Variants of a minibinder against ribonuclease H

The target is ribonuclease H from Bacteroidota.

Target sequence: MNTDRIEIYTDGSCHTQQRIGAWAALILFPTKSEVLKGVEHDTTHNRMELLSVIRAIEFVQTYQPGASLNIYSDSQYICTLPDRLPGLRQKAFLTKKGAEMQNADLVKSFLHLTENHDIEWIKVKAHQRDKSEQTTHNRFVDKLSRKLVRANTR

Starting binder sequence: DDEDVIDEEEILIYKDIFVRDEGFPPEQAEEFLKAMKKIGKLPKPPKTYEEYKKLLMKAVKNPKDLDKMLKILWKHRFEQ

The two are predicted to dock like this:
Amino acid sequence: MNTDRIEIYTDGSCHTQQRIGAWAALILFPTKSEVLKGVEHDTTHNRMELLSVIRAIEFVQTYQPGASLNIYSDSQYICTLPDRLPGLRQKAFLTKKGAEMQNADLVKSFLHLTENHDIEWIKVKAHQRDKSEQTTHNRFVDKLSRKLVRANTR
Amino acid sequence: DDEDVIDEEEILIYKDIFVRDEGFPPEQAEEFLKAMKKIGKLPKPPKTYEEYKKLLMKAVKNPKDLDKMLKILWKHRFEQ
Repeated sequence: MNTDRIEIYTDGSCHTQQRIGAWAALILFPTKSEVLKGVEHDTTHNRMELLSVIRAIEFVQTYQPGASLNIYSDSQYICTLPDRLPGLRQKAFLTKKGAEMQNADLVKSFLHLTENHDIEWIKVKAHQRDKSEQTTHNRFVDKLSRKLVRANTR
Repeated sequence: DDEDVIDEEEILIYKDIFVRDEGFPPEQAEEFLKAMKKIGKLPKPPKTYEEYKKLLMKAVKNPKDLDKMLKILWKHRFEQ
């Protein structure tokens, strides 16, 4: 039980003109599957990618605190963020002009939730035709987030 | 673009939820999900829960758990 890694698939989508976004996560516990989702207004694609990860980790920490995680995402932004965090922290999440970096609020939350946590980040290539378990789960969250955007836009 | 139509990936995930998490018989879960896909492919597909329910009542052999399965699917797929 404690040696099992919890698998999490995440995705975010956004309608850029209407600034309506949605996120989805599929969490695979040994005994159950959990589907999380949400819709946000006045937002961006990368904010939805961040939120999908944040909400998934928050859920797992409530349900099974301290669990080791495998997080699957097709987002280059998400998968490279952990390596960028030490530098962003060194700069206090500021740009060279002294303004907050983009998404600083969510990036700080991401750091808080992920530091000192055993997380493996796995990049999944988007829209692959093969039927592997990883591509099936990634396609599921991708479709769910995109469907939620469409359902909430004109 | 038929994103409203349940696809094969969704059938795999929701069947697993119905069978493993909710305890429905595999054949019943598969029949329900395939009926959902068929109904979504109609030339004028339904858009509301009640429209889907009416068509499903005619399409499945055993409607015993139909409302429960549709409520579960609707919550996962459409509700915020």

The structures and binding effects described here, however plausible, are computed predictions and not measurements.

With phenylalanine in place of Ile13 and glutamate in place of Asp21, both in the binder's first helix, the modelled complex seems more loosely bound. Ile13 rests against target Leu26, His137 and Phe140, while Asp21 lies against target Lys32 and hydrogen-bonds to the backbone of Ser33. The variant has no reliable placement on the target. Larger side chains may fit these sites poorly, but neither mutation can be blamed alone.

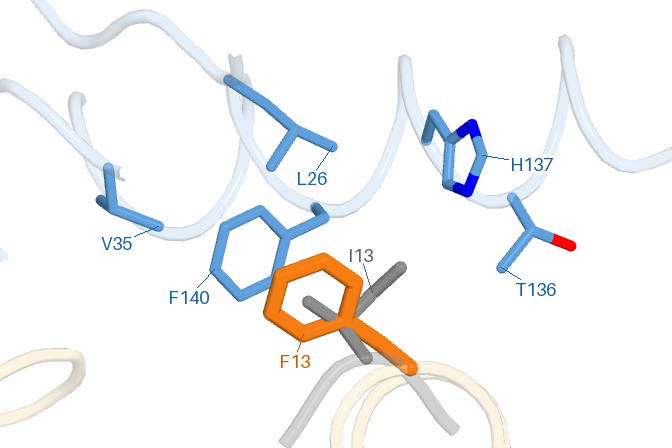
Phenylalanine in place of Ile13, with the old side chain gray, the new one orange, and target residues, including Leu26, His137 and Phe140, blue. The close-ups each come from a single predicted structure, whose polar contacts are dashed; the text follows the consensus of the predictions, so the two can differ.

With tyrosine in place of Asp16, the binder's predicted affinity for the target falls. Asp16, also in helix 1, only grazes target Ser33. So light a contact does not explain the loss, and the tyrosine design's position is too uncertain to interpret.

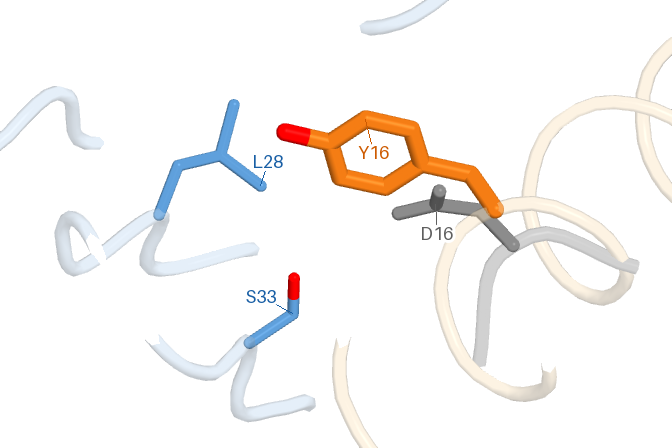
Tyrosine in place of Asp16, near target Leu28 and Ser33.

A variant with leucine in place of Gln80 has decreased computed affinity relative to the running best. Gln80 ends the binder's tail and leans on target Val39. Leucine might seem a natural partner for valine, yet no dependable binding arrangement emerges; perhaps this chain end prefers a polar residue. The starting design remains the running best.

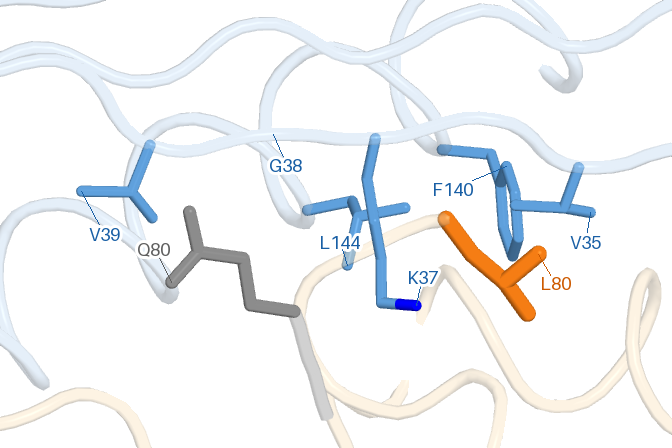
Leucine in place of Gln80, overlaid on the earlier design's pose, near target Lys37, Val39 and Leu144.

With aspartate in place of Glu9, the binder is predicted to hold the target far more avidly. Both side chains, projecting from helix 1, touch target Thr136 and Arg139 and form a salt bridge with the arginine, so the contacts alone do not explain the gain. Aspartate is one methylene shorter and may give up less freedom in making the same ion pair. This design becomes the running best.

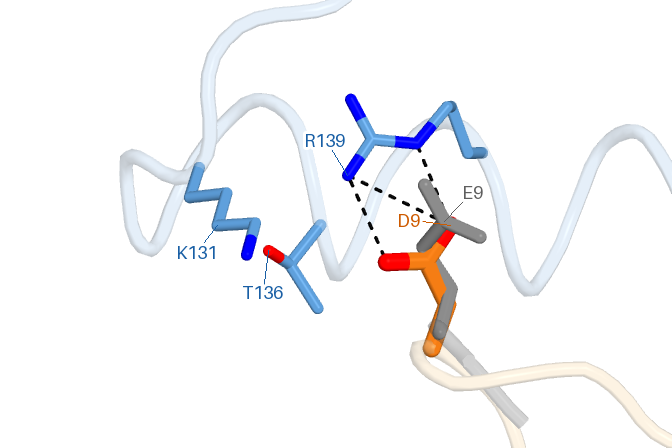
Aspartate in place of Glu9, near target Lys131, Thr136 and Arg139.

With arginine in place of Ile17, the modelled complex seems much more loosely bound. Ile17, in helix 1, brushes Ser33 and Val35 on a target strand, and the arginine design cannot be placed with confidence. A long, charged side chain may be hard to accommodate here, even though isoleucine makes little direct contact.

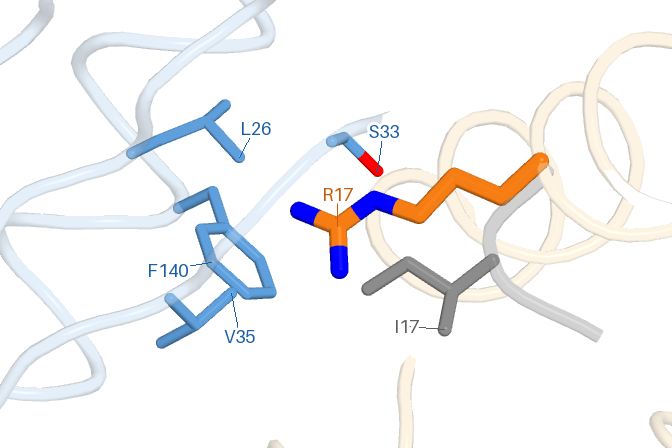
Arginine in place of Ile17, near target Leu26, Ser33, Val35 and Phe140.

With isoleucine in place of His76, predicted affinity rises sharply. This residue in binder helix 4 still sits against target Val35 and adds a backbone hydrogen bond to target Lys37. Elsewhere, binder Gln80 gains a hydrogen bond to target Asn152, while binder Asp4, Asp16 and Arg20 each lose a polar contact. A branched hydrocarbon probably suits the valine better than a polar ring does, and may help align the backbone. Ile76 joins Asp9 in the running best.

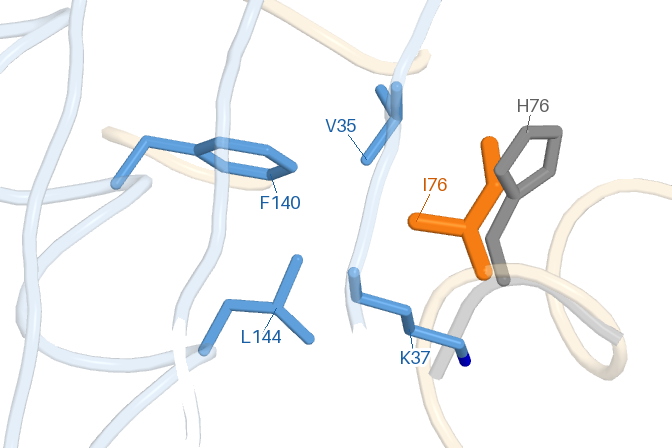
Isoleucine in place of His76, near target Val35, Lys37, Phe140 and Leu144.

A variant with glutamate in place of Tyr14 and arginine in place of Glu79 has greatly decreased computed affinity. In the running best, Tyr14 of helix 1 meets target Phe140, and Glu79 in the tail makes a backbone hydrogen bond to target Lys37. The variant yields no trustworthy pose. Trading a ring for a charge beside phenylalanine could be costly, as could bringing arginine near lysine, but the effects cannot be separated.

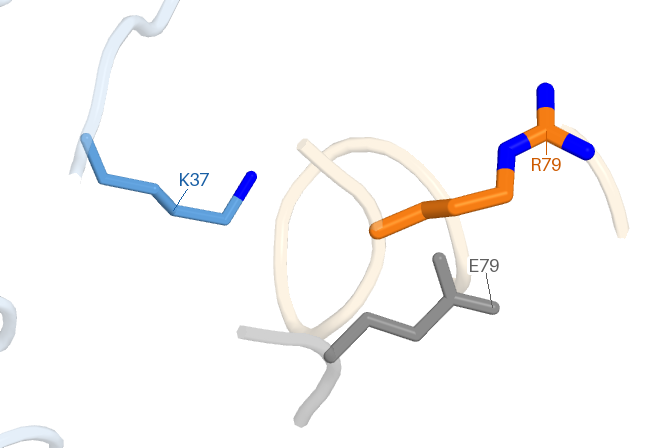
Arginine in place of Glu79, near target Lys37.

With glutamate in place of Asp9, the binder is expected to bind less avidly. This reversal keeps the salt bridge to target Arg139 and the contact with Thr136, but no longer nestles against the arginine. Binder Asp4 regains its salt bridge to target Arg150 without making up the difference. The shorter acid appears to fit better, and Asp9 stays.

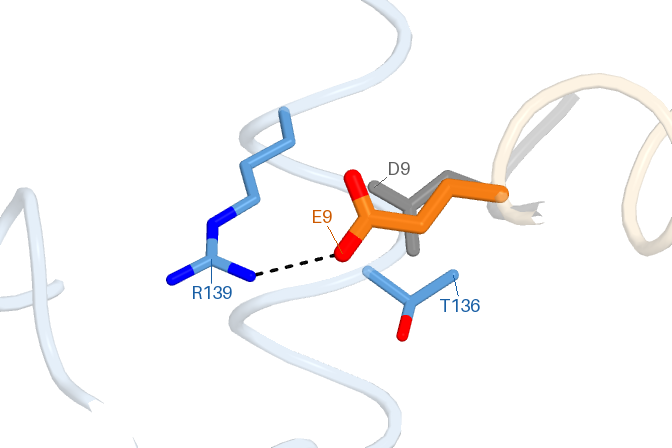
Glutamate in place of Asp9, near target Thr136 and Arg139.

With aspartate in place of Glu3, the modelled complex seems about as tightly bound. Glu3, in the binder's opening loop, pairs with target Arg146 and Arg150. Aspartate keeps only the Arg150 bridge but also touches target Lys147. Either acid seems to serve along this basic helix, and the running best keeps Glu3.

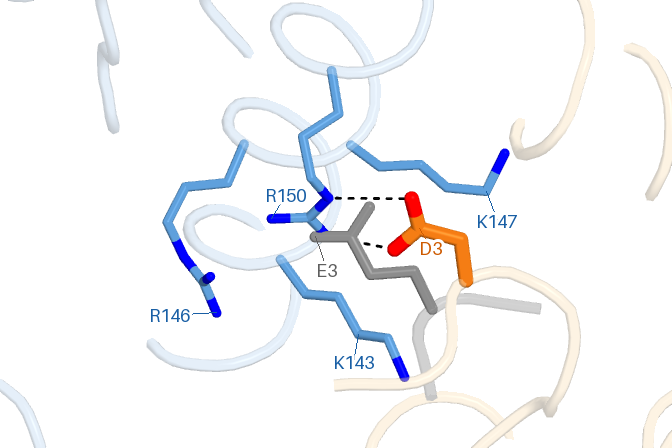
Aspartate in place of Glu3, near target Arg146, Lys147 and Arg150.

With tryptophan in place of Asp7, predicted affinity falls steeply. The loop's salt bridge from Asp7 to target Lys143 disappears, and tryptophan finds no lasting partner. Although binder Ile6 now touches that lysine, binder Asp1, Glu3 and Val5 lose their links to target Arg150, Arg146 and Lys143, respectively. Asp7 may therefore help position the whole loop.

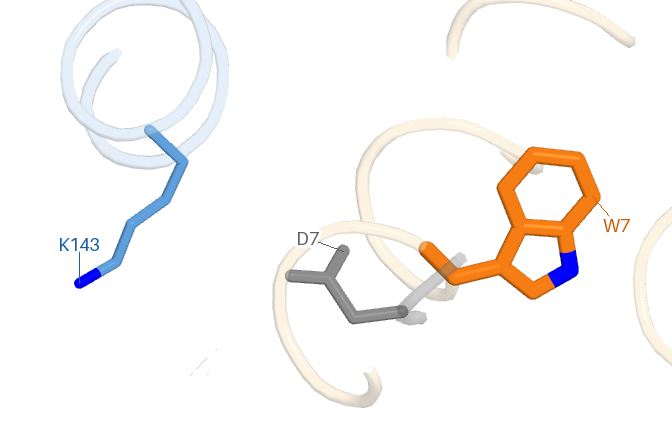
Tryptophan in place of Asp7, near target Lys143.

A variant with phenylalanine in place of Tyr14 and tyrosine in place of Glu79 has much lower computed affinity than the running best. Phe14 scarcely reaches target Phe140, while Tyr79 exchanges the backbone hydrogen bond to target Lys37 for contact with Lys147, Leu148 and Ala151. Binder Asp9 and Glu10 gain salt bridges, but Asp1, Glu3 and Val5 lose polar contacts. The new interactions apparently fail to repay the old, though either mutation could be responsible.

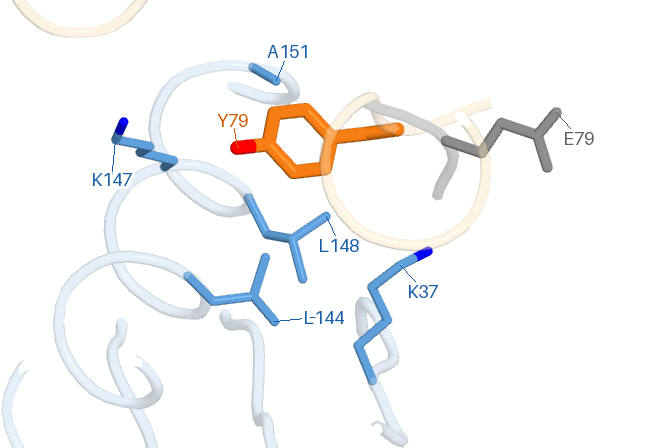
Tyrosine in place of Glu79, near target Lys37, Lys147, Leu148 and Ala151.

With arginine in place of Val5 and tryptophan in place of Phe78, the binder is predicted to bind less avidly. Loop residue 5 keeps its backbone hydrogen bond to target Lys143, and residue 78 of helix 4 still lies against target Lys147. Binder Asp2 even adds a backbone hydrogen bond to that same Lys143. The contacts leave the loss unexplained, although extra positive charge near a basic surface could contribute.

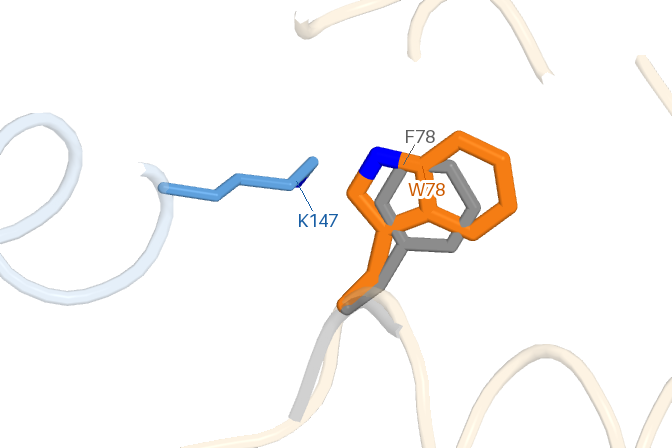
Tryptophan in place of Phe78, near target Lys147.

With lysine in place of Leu12 and asparagine in place of Asp21, the modelled complex seems more tightly bound. Residue 12 of helix 1 only skims target Thr136 in either form. Asn21 retains the contact with target Lys32 and the bond to the Ser33 backbone, but loses aspartate's other hydrogen bond to that serine. Nearby, binder Asp16 gains a hydrogen bond to target Ser33, and binder Arg20 gains bonds to the backbone of target Phe29 and Pro30. This network may account for the gain, which belongs to the mutations jointly. Both are carried forward.

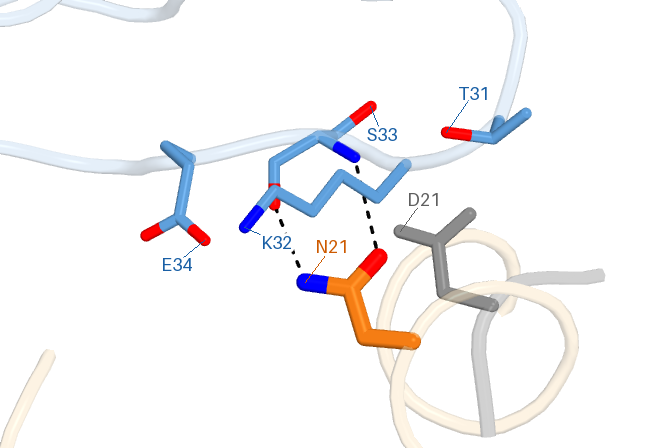
Asparagine in place of Asp21, near target Thr31, Lys32, Ser33 and Glu34.

With glutamate in place of Ile17, predicted affinity drops sharply. The new carboxylate lies close to target Glu34, where repulsion is likely. Binder Arg20 also loses its hydrogen bond to target Ser33, and binder Asn21 its contact with target Lys32. Since arginine fares badly here too, the position probably prefers an uncharged, hydrophobic side chain.

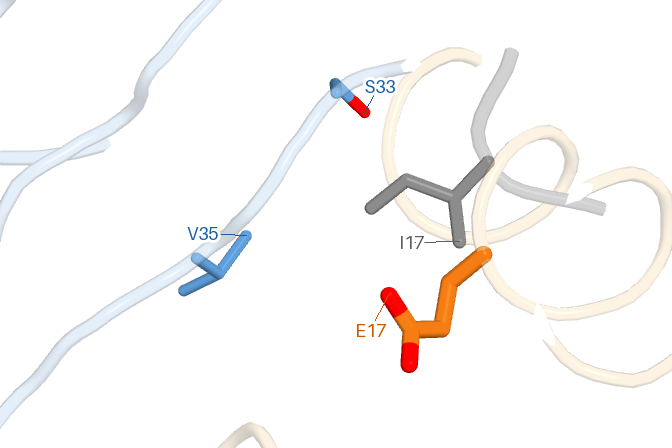
Glutamate in place of Ile17, near target Ser33 and Val35.

A variant with glutamine in place of Arg20 roughly matches the running best in computed affinity. From helix 1, arginine hydrogen-bonds to target Ser33 and to the backbone of Phe29, Pro30 and Lys32. Glutamine keeps only the Ser33 bond, and binder Asp16 loses its own bond to that serine. These polar contacts may be worth little net energy, because water can replace them. Arg20 is retained.

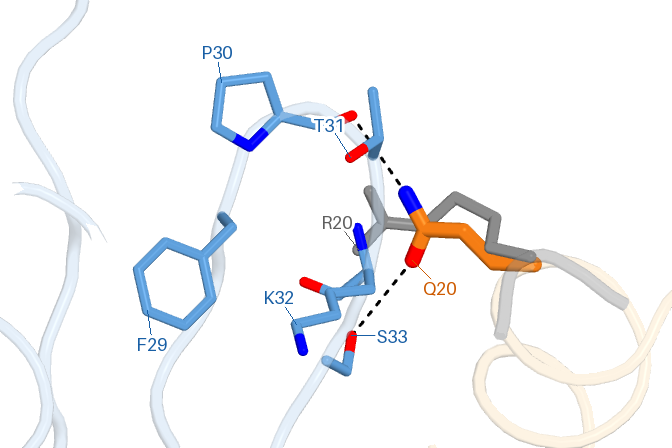
Glutamine in place of Arg20, near target Phe29, Pro30, Lys32 and Ser33.

With serine in place of Asn21, the prediction is that the binder may well bind just as before. Serine preserves the contact with target Lys32 and the bond to the Ser33 backbone, although binder Gln80 slips off target Val39. Either small, neutral polar residue seems adequate, and Asn21 stays.

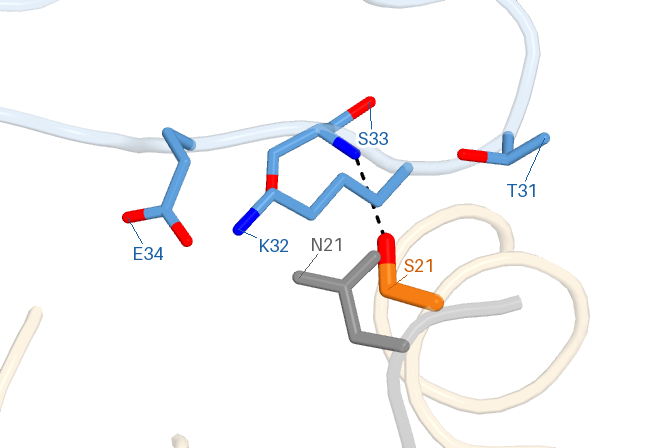
Serine in place of Asn21, near target Lys32, Ser33 and Glu34.

With glutamate in place of Gln80, the modelled complex seems about as tightly bound. Firm contact with target Val39 gives way to glancing contacts with Lys37, Val39, Leu148 and Asn152. Taken with the leucine design, this suggests that polarity matters more than close packing at the chain end. The running best is unchanged.

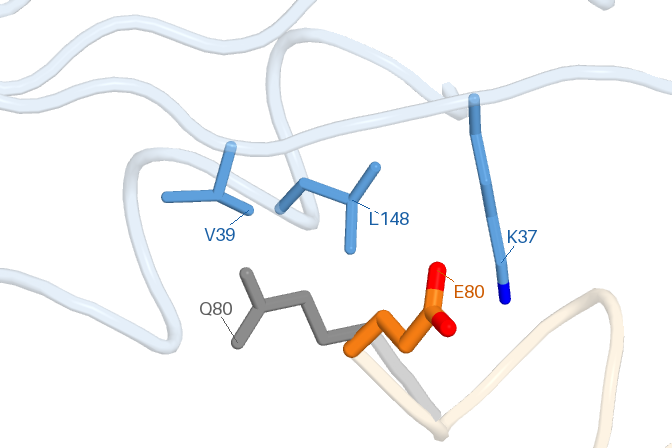
Glutamate in place of Gln80, near target Lys37, Val39 and Leu148.

With tyrosine in place of Glu3, predicted affinity falls. The ring lies against target Arg150 but cannot reproduce the salt bridges to Arg146 and Arg150. Binder Asp4 loses its bridge to target Lys147, binder Val5 loses its backbone bond to target Lys143, and the ion pairs of helix 1 rearrange. Given that aspartate is tolerated, negative charge appears to be what this position supplies.

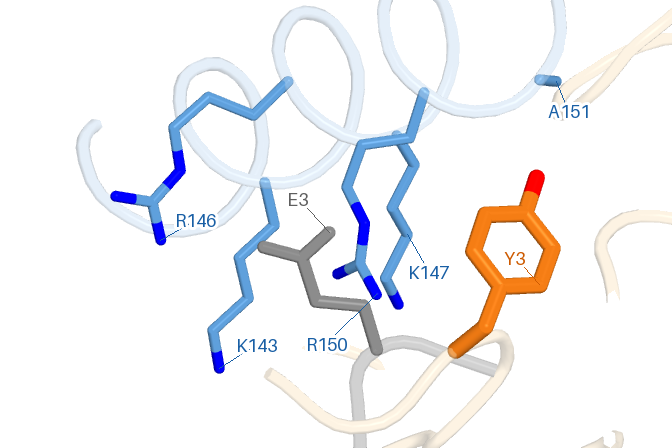
Tyrosine in place of Glu3, near target Lys143, Arg146, Lys147 and Arg150.

A variant with tryptophan in place of Asp4 has decreased computed affinity relative to the running best. Asp4 pairs with target Lys147 and Arg150, whereas tryptophan makes no persistent contact. Binder Asp9 gains a bridge to target Lys143, but binder Val5 and Glu10 each lose a contact with that lysine, and binder Glu3 parts from target Arg146. Again, replacing one acid with a bulky ring seems to unsettle the opening loop.

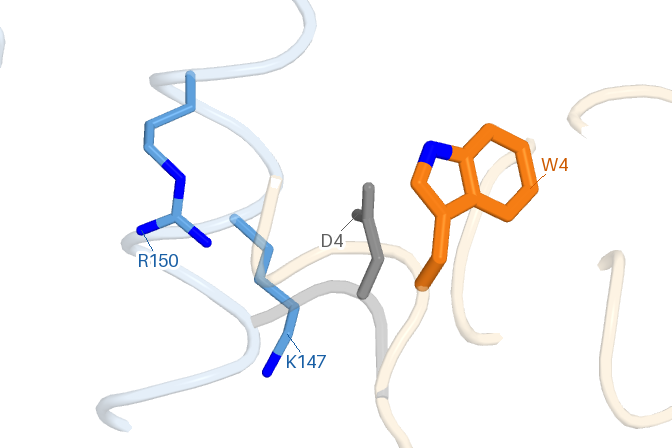
Tryptophan in place of Asp4, near target Lys147 and Arg150.

The best design overall carries aspartate in place of Glu9, lysine in place of Leu12, asparagine in place of Asp21 and isoleucine in place of His76. It is predicted to bind far more tightly than the starting design, and its interface is modelled with confidence.

Final binder sequence: DDEDVIDEDEIKIYKDIFVRNEGFPPEQAEEFLKAMKKIGKLPKPPKTYEEYKKLLMKAVKNPKDLDKMLKILWKIRFEQ

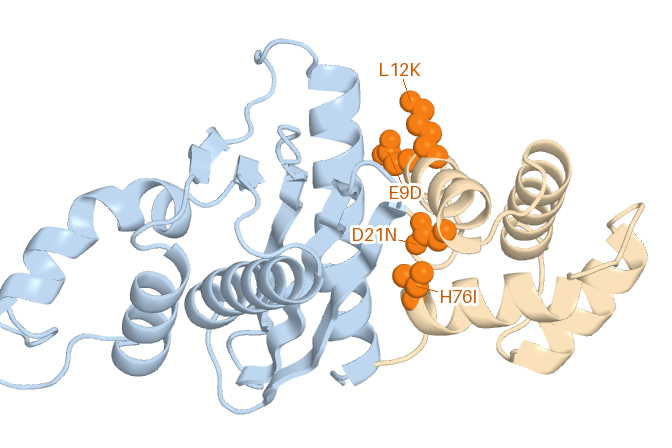
The whole final complex, with the target pale blue, the binder pale orange and the side chains that differ from the start as orange spheres.

The predictions favor a binder that meets the target's basic helix, with its Arg139, Lys143, Arg146, Lys147 and Arg150, using acids at binder positions 3, 4, 7, 9 and 10. Either acid serves at position 3, aspartate is preferred at 9, and the case for Glu10 rests on its contacts alone. They also favor hydrophobic partners for target Leu26, Val35 and Phe140: isoleucine at binder position 76 most clearly, along with retention of Ile13, Tyr14 and Ile17. Binder residues 75, 76 and 79 hold target Lys37 through backbone hydrogen bonds. Polar residues suit the remaining sites, with some latitude: arginine or glutamine at binder position 20, asparagine or serine at 21, and glutamine or glutamate at 80.

The predictions disfavor aromatic rings in place of the binder's acids at 3, 4, 7 and 16, charge of either sign at 17, and leucine at 80. The mutations at 5, 13, 14, 78 and 79, and glutamate at 21, also warrant caution, although each appears only as half of an unfavorable pair.